The starting design is a 91-residue minibinder set against a PqqD family protein from a Bdellovibrionales bacterium. The target sequence may represent just one domain of that protein.

Target: MWKQHKDVVTQENKEGAFLLHMQTGVYFGLDEVGKIIWSQLKNSCNTKDIYEFIASSYNIPIHQAKSDTLEFIQHLQENELIVEEL

Starting design: SEKKYEQIKGFQKDVLDILMKLQKNPFKDVEPNAEEPVKIDLKEFDKLLKKAMKKHKDVFGNDEDEEEKKRIMRMVEKMKKKIPFIRMKRN

The predicted pose of the binder on its target:
Amino acid sequence: MWKQHKDVVTQENKEGAFLLHMQTGVYFGLDEVGKIIWSQLKNSCNTKDIYEFIASSYNIPIHQAKSDTLEFIQHLQENELIVEEL
Amino acid sequence: SEKKYEQIKGFQKDVLDILMKLQKNPFKDVEPNAEEPVKIDLKEFDKLLKKAMKKHKDVFGNDEDEEEKKRIMRMVEKMKKKIPFIRMKRN
């Protein structure tokens, strides 16, 4: 399961979000879909629940949602924006 | 200290808010995982930044933590230049 890193500061609007990791100094923009996924990670969430939600919400094939969601989560992890909770 | 950490966090949140308010359409037409030039009125940004620094004088009003102040301002300067994006693919 994944959760937002406690040291990441977020500001968001309807269109997206800006993130800043206060310890590493990295910062990123997220578009609307990325912000929605980011919001799911405020509480611990597994990747299957995320991509099923995305597939349903955007009416896209589950295989595409899974592939896209896993890649997006990997990018967040690589930049220490999320942490794994067991 | 933990109190100072929360004050720095509050300042950085205000800086992100300034960037978000001053950028025109920052989330449209951005290529996946691209770095986009920041297109904002830098004079207005600096004006709002000065106001935020005065608001957060517990972070900036004392000379004790000059290295931390320098670190904070380096982060701000990077945010003024480019925005790297993490995006979902689009079809």

The binder's first helix lies across the target's strands, meeting V9, Q11, F18, L20 and the loop residue M22, while its third helix reaches target L20, G25 and Y27. Its second strand pairs with the target backbone at G29, and the end of that strand and the tail beyond it rest against the target's helices around F72.

Nothing here has been tested at the bench: the structures and all changes in binding are a model's predictions. Each round is compared with the reference, the best design so far, which at first is the starting design.

## Round 1: I86W

Binder I86, on the second strand, sits against target F28, F72, H75 and L76 and shares a backbone hydrogen bond with G29. With I86W, the model finds binding about as likely as before, so isoleucine stays. Tryptophan keeps F28, F72 and the G29 bond, trading H75 and L76 for target G34 and a backbone bond to D31. The site seems able to accommodate a larger hydrophobic group.

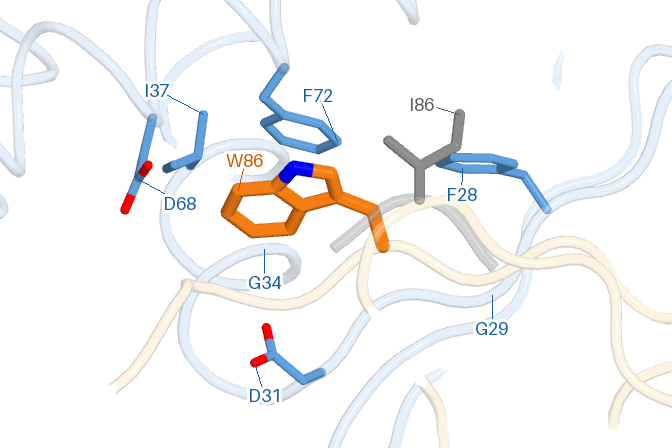
I86W, with the old side chain gray, the new one orange and target residues, including F28, G29 and F72, blue. These views use one predicted model apiece and draw its polar contacts as dashes; the text follows the consensus of the predictions, so the two can differ.

## Round 2: Y5D and M20Q

Both mutations fall in the first helix, where Y5 hydrogen-bonds to target D7 and touches M22, and M20 lies over target Q11, E12, N13, A17 and F18. By the model, the pair is far less likely to bind, and it is discarded. The binder can no longer be placed reliably. Aspartate may repel D7, and glutamine may weaken nonpolar packing, but their effects cannot be separated.

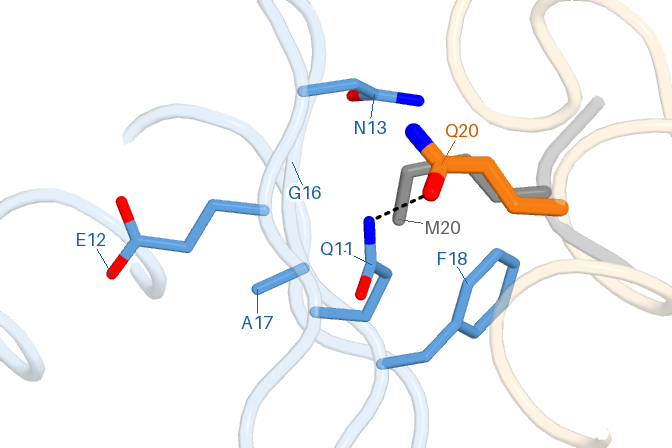
M20Q beside target Q11, E12, N13 and F18.

## Round 3: F27N

F27, in a binder loop, touches target E15 through F18, as well as L30. F27N leaves the predicted chance of binding essentially unchanged and is not kept. Asparagine makes no lasting contact with the target, which suggests that the ring contributes little despite its many neighbours.

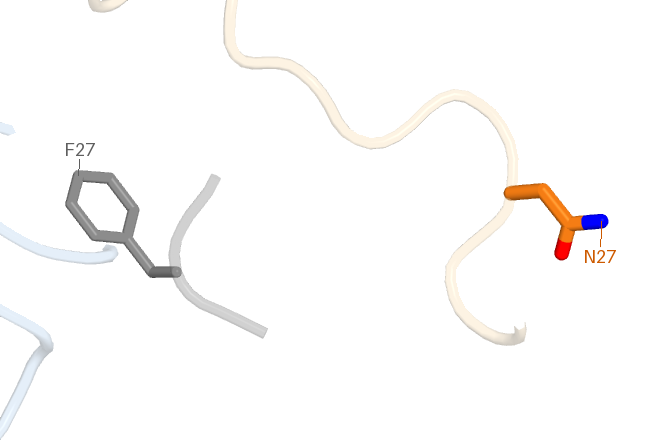
F27N, with the old binder overlaid on the new pose and no target residue near enough to draw.

## Round 4: D17L

D17L removes a charge from the first helix, where aspartate rests against target Q11. The model rates the variant no more or less likely to bind, and D17 remains. Leucine touches the same glutamine, apparently finding no further surface to bury.

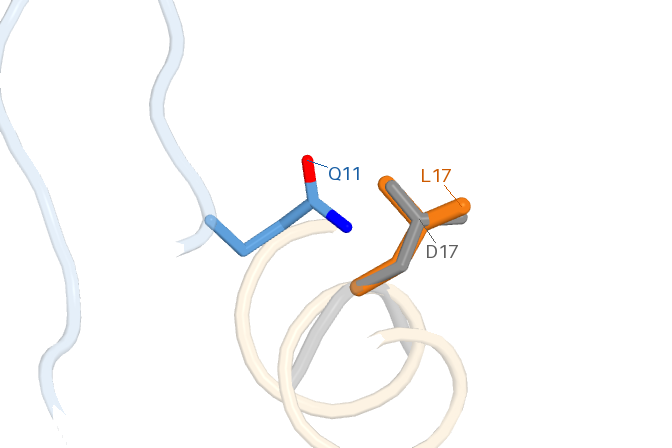
D17L next to target Q11.

## Round 5: M20H

M20H alters the first-helix methionine that spans target Q11 to N13, A17 and F18. Binding becomes less likely in the model, so methionine is retained. Histidine keeps those neighbours and even adds hydrogen bonds to N13 and the Q11 backbone. These may not repay the cost of taking a polar ring out of water, or the flexible methionine may simply fit better.

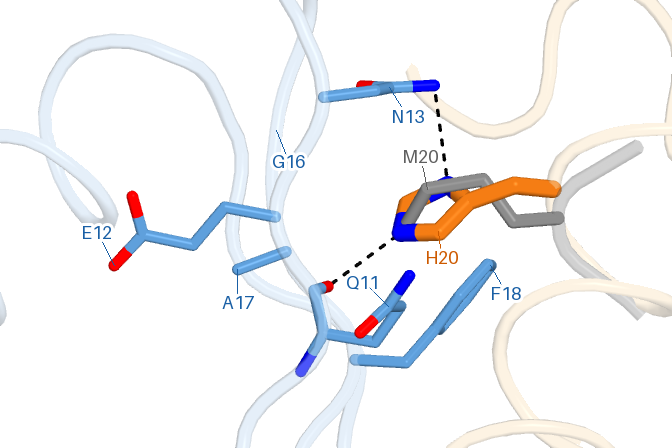
M20H among target Q11, N13, A17 and F18.

## Round 6: Q12L

Q12, in the first helix, holds a polar side chain against target L20. The Q12L design is more likely to bind, by the model, and becomes the reference. Leucine meets both L20 and M22 of the target, and binder M79 now reaches L20 too. The likely reason is that a nonpolar side chain better matches this hydrophobic patch.

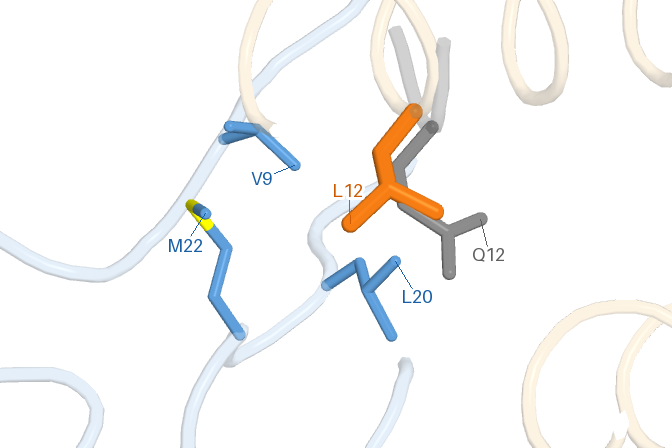
Q12L with target V9, L20 and M22.

## Round 7: V38P

V38P puts proline in a binder loop where valine has no persistent contact with the target. The modelled likelihood of binding holds level, and the mutation is dropped. Proline also stays off the target, and the contacts that shift elsewhere have no evident net effect.

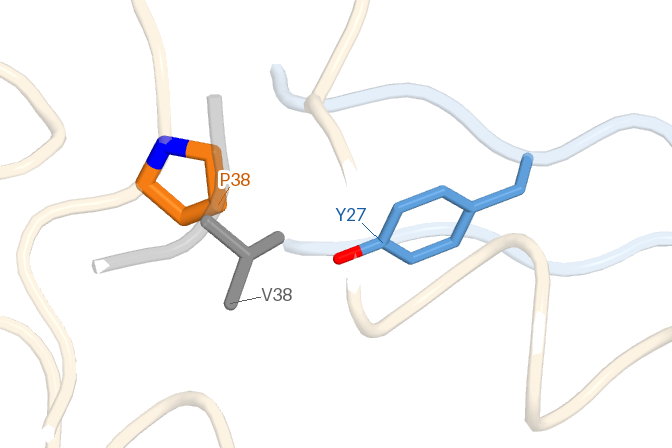
V38P, shown with target Y27.

## Round 8: M88I

In the binder's tail, M88 nestles among the target's helical residues V33, I37, D68, T69 and F72. M88I is predicted to be about equally likely to bind, so the reference stands. The shorter, branched isoleucine retains V33, D68 and F72, implying that the reach to I37 and T69 is dispensable.

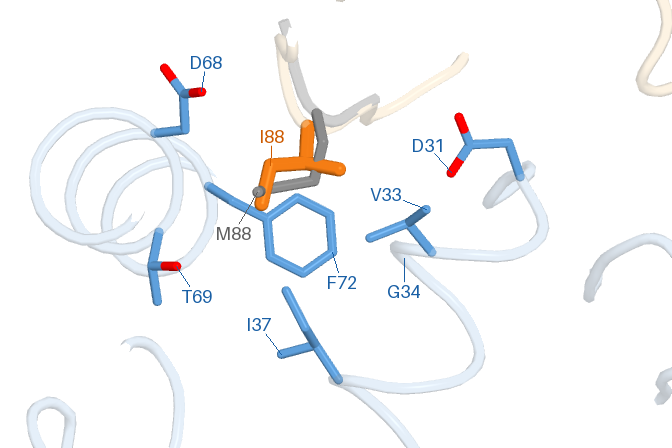
M88I amid target V33, I37, D68, T69 and F72.

## Round 9: D17E

D17E lengthens the acidic first-helix side chain that touches target Q11. The model sees no real change in the chance of binding, and aspartate stays. Glutamate, like leucine before it, contacts only Q11, so neither charge nor length seems to matter much here.

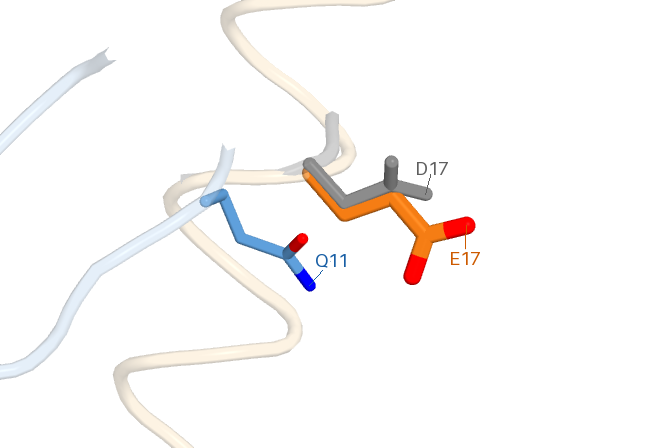
D17E alongside target Q11.

## Round 10: P84R

P84, in the second strand, lies against target Y27 and F28 and pairs with the backbone of G29. P84R makes binding more likely, according to the model, and joins Q12L in the reference. Arginine keeps the F28 contact and G29 pairing, adding a backbone bond with Y27 and a hydrogen bond to target N79. Proline has no amide hydrogen to donate, so replacing it plausibly lets the strands pair more fully. How much the arginine side chain itself contributes is uncertain.

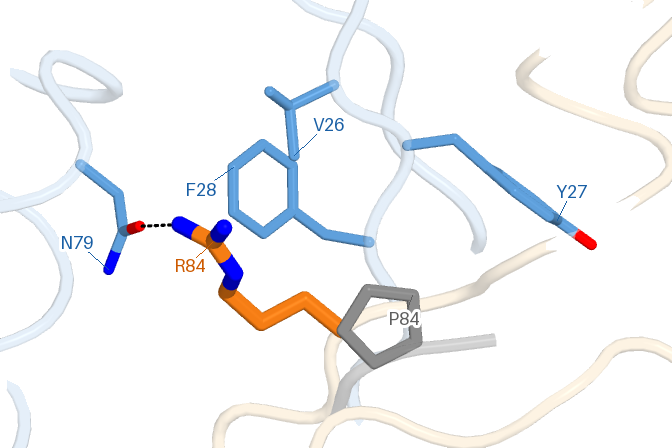
P84R with target V26, Y27, F28 and N79.

## Round 11: K13V and L16F

These mutations lie a turn apart on the first helix. K13 touches target V9 and Q11, with a backbone hydrogen bond to the latter, and L16 is surrounded by target V9 to Q11, F18 to L20, and Y27. Together they make the design far less likely to bind in the model, and neither is kept. Valine only grazes lysine's partners, while phenylalanine retains most of leucine's. The ring may crowd the site, or valine, a poor helix former, may unsettle the helix; either mutation could be responsible.

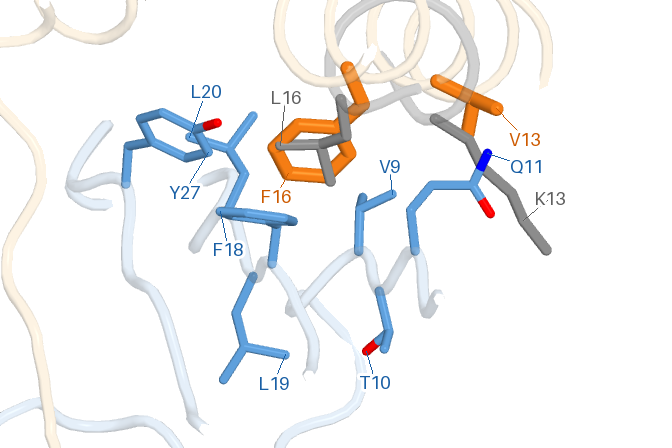
K13V and L16F facing target V9, Q11, F18, L20 and Y27.

## Round 12: K57P

K57P changes a binder loop residue that has no regular partner on the target. Predicted binding is about as likely as for the reference, which keeps its lysine. Proline finds no partner either, and the loop appears to tolerate its rigidity.

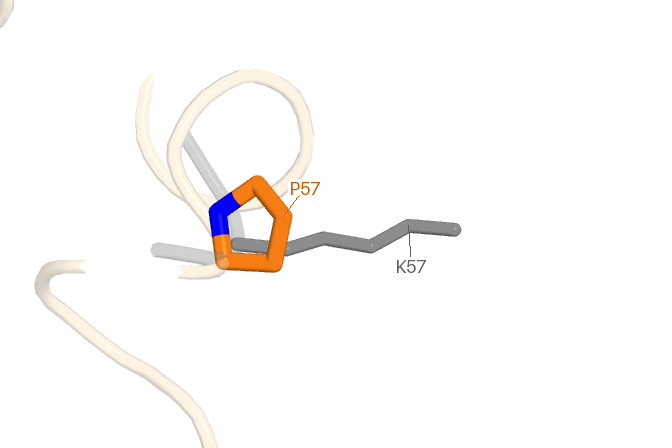
K57P, with no target residue close enough to appear.

## Round 13: I83V

I83V trims a carbon from a second-strand residue touching target F18, Y27, F28 and G29. By the model, the prospect of binding hardly moves, and I83 is retained. Valine still meets Y27 and F28, while binder F27 picks up target F18, perhaps offsetting the shorter reach.

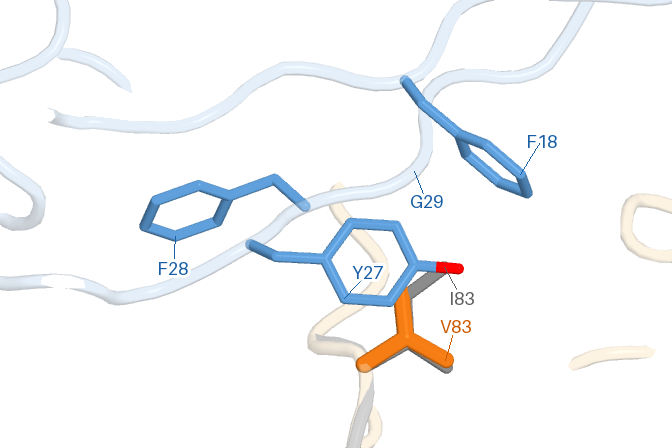
I83V near target F18, Y27, F28 and G29.

## Round 14: L12F and Q23M

Binder L12 covers target L20 and M22. Q23, in the loop after the first helix, touches target F18 and hydrogen-bonds to Y27. With L12F and Q23M, the model judges the design more likely to bind, and both are carried forward. Phenylalanine occupies the same patch as leucine, and methionine lies against the rings of F18 and Y27. Each could bury more nonpolar surface, but the credit belongs to the pair.

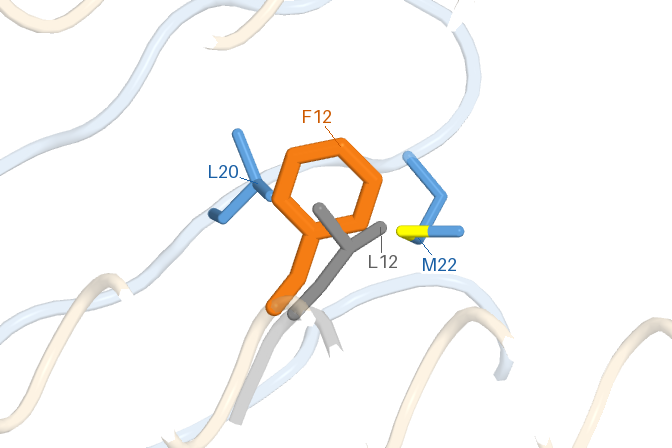
L12F against target L20 and M22.

## Round 15: L16G

L16G strips away the first-helix side chain seated among target V9, Q11, F18, L20 and Y27. The result is less likely to bind, by the model, so leucine stays. Glycine only brushes Q11, F18 and Y27, and binder D17, L19 and M23 also lose contacts. An unfilled hollow and a more flexible helix are both plausible causes.

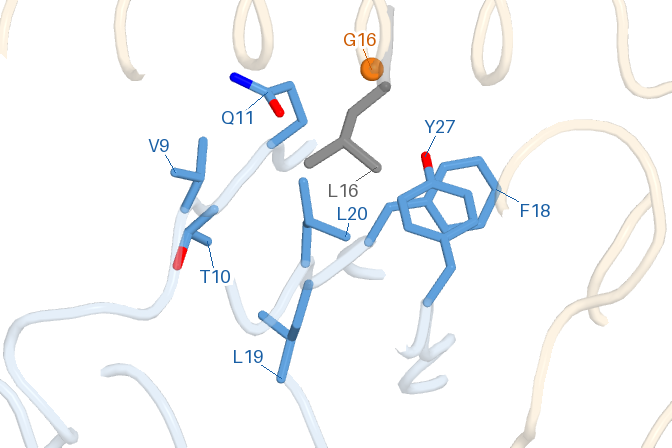
L16G opposite target V9, Q11, F18, L20 and Y27.

## Round 16: I8T

I8, early in the first helix, leans on target M22. I8T neither raises nor lowers the computed likelihood of binding appreciably, and it is set aside. Threonine maintains the contact, suggesting that a smaller, more polar residue suffices here.

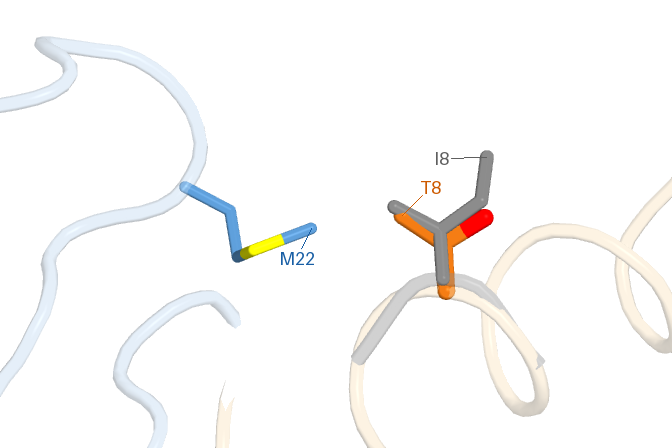
I8T beside target M22.

## Round 17: L19F and R90I

Binder L19, in the first helix, touches target F18 and Y27, while R90, in the tail, only skims target Q64 and D68. The double mutant comes out about as likely to bind in the model, leaving the reference unchanged. Phenylalanine keeps leucine's partners, and isoleucine finds target V33, Y58 and I60, but the salt bridge from binder K89 to target E71 disappears. Gains and losses may cancel, or each may be minor.

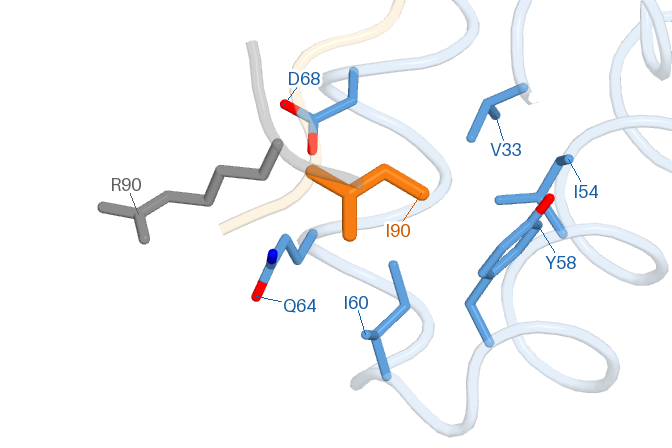
R90I with target V33, Y58, I60, Q64 and D68.

## Round 18: Y5F and L16E

In the first helix, Y5F removes the hydroxyl from a residue that hydrogen-bonds to target D7 and touches M22. L16E replaces the leucine lying among target V9, Q11, F18, L20 and Y27. The model makes this combination less likely to bind, and it is rejected. Phenylalanine touches D7 and M22 without the hydrogen bond, while glutamate bonds to the backbone of target L19 and L20. Burying a charge probably costs more than those bonds return, although Y5F may share the blame.

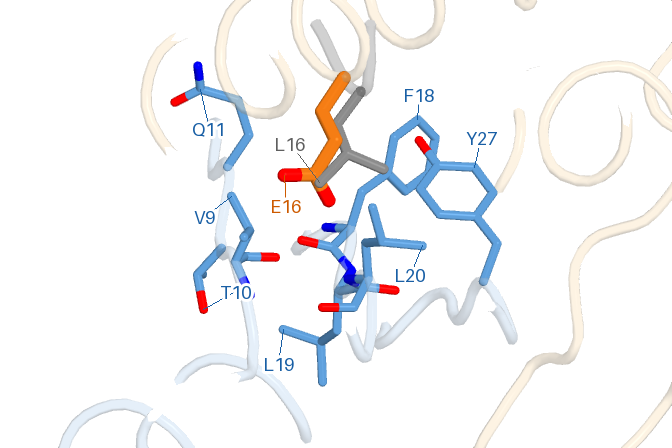
L16E among target V9, Q11, F18, L19, L20 and Y27.

## Round 19: I86T

I86T places a small polar residue in the second strand, where isoleucine meets target F28, F72, H75 and L76. Binding is far less likely, by the model, and isoleucine is kept. Threonine preserves the backbone bond with target G29 and all those neighbours except L76. Since tryptophan also loses L76 without penalty, the likelier cause is reduced hydrophobic bulk, together with a hydroxyl in a largely nonpolar pocket.

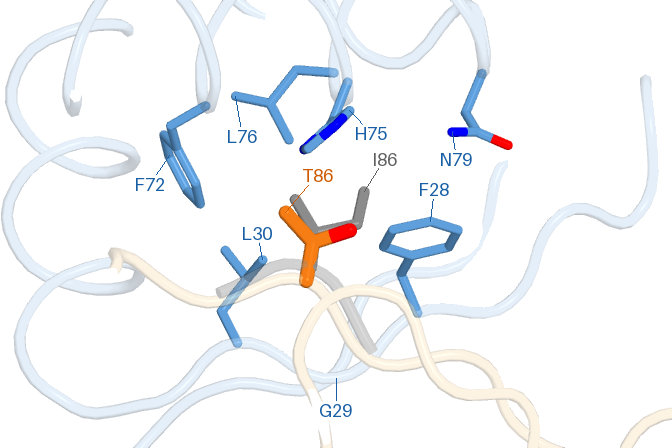
I86T with target F28, G29, F72, H75 and L76.

## The resulting design

The best design is the reference from round 14, which differs from the start by Q12F, Q23M and P84R. By the model, it is far more likely to bind than the starting design, and its interface is predicted with confidence.

Final design: SEKKYEQIKGFFKDVLDILMKLMKNPFKDVEPNAEEPVKIDLKEFDKLLKKAMKKHKDVFGNDEDEEEKKRIMRMVEKMKKKIRFIRMKRN

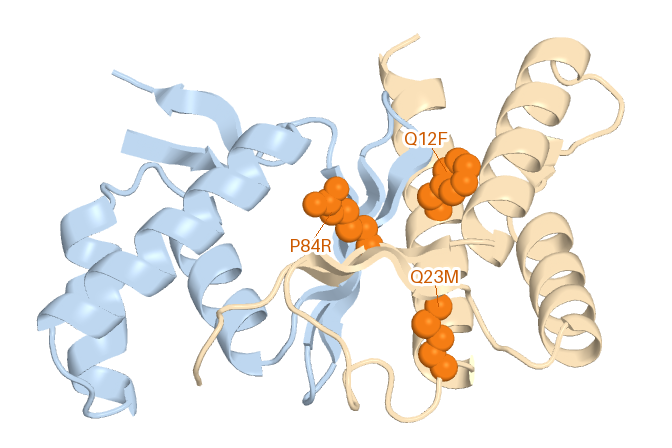
The whole final complex, with the target pale blue, the binder pale orange and the side chains of Q12F, Q23M and P84R as orange spheres.

## What the target wants

The predictions favor nonpolar cover for the target surface formed by F18, L20, M22 and Y27. Binder position 12 does better with leucine than glutamine, and better again with phenylalanine when methionine accompanies it at 23. Leucine at 16 and methionine at 20 are worth preserving: every design that changes either is less likely to bind in the model, though only L16G and M20H are tested alone.

Along the binder's second strand, the predictions favor backbone pairing with target Y27 and G29. Arginine suits position 84 better than proline, probably through its backbone, since the Y27 bond persists in the final design while the bond to target N79 does not. Position 86 calls for a substantial hydrophobic side chain, such as isoleucine or tryptophan, against target F28 and F72. Binder positions 8, 17, 27, 38, 57, 83 and 88 tolerate the substitutions tried, as do 19 and 90 when changed together.

The changes to avoid, on these predictions, are a small polar residue at binder position 86, loss of the side chain at 16, and polar or charged replacements at 16 or 20, even when they offer new hydrogen bonds.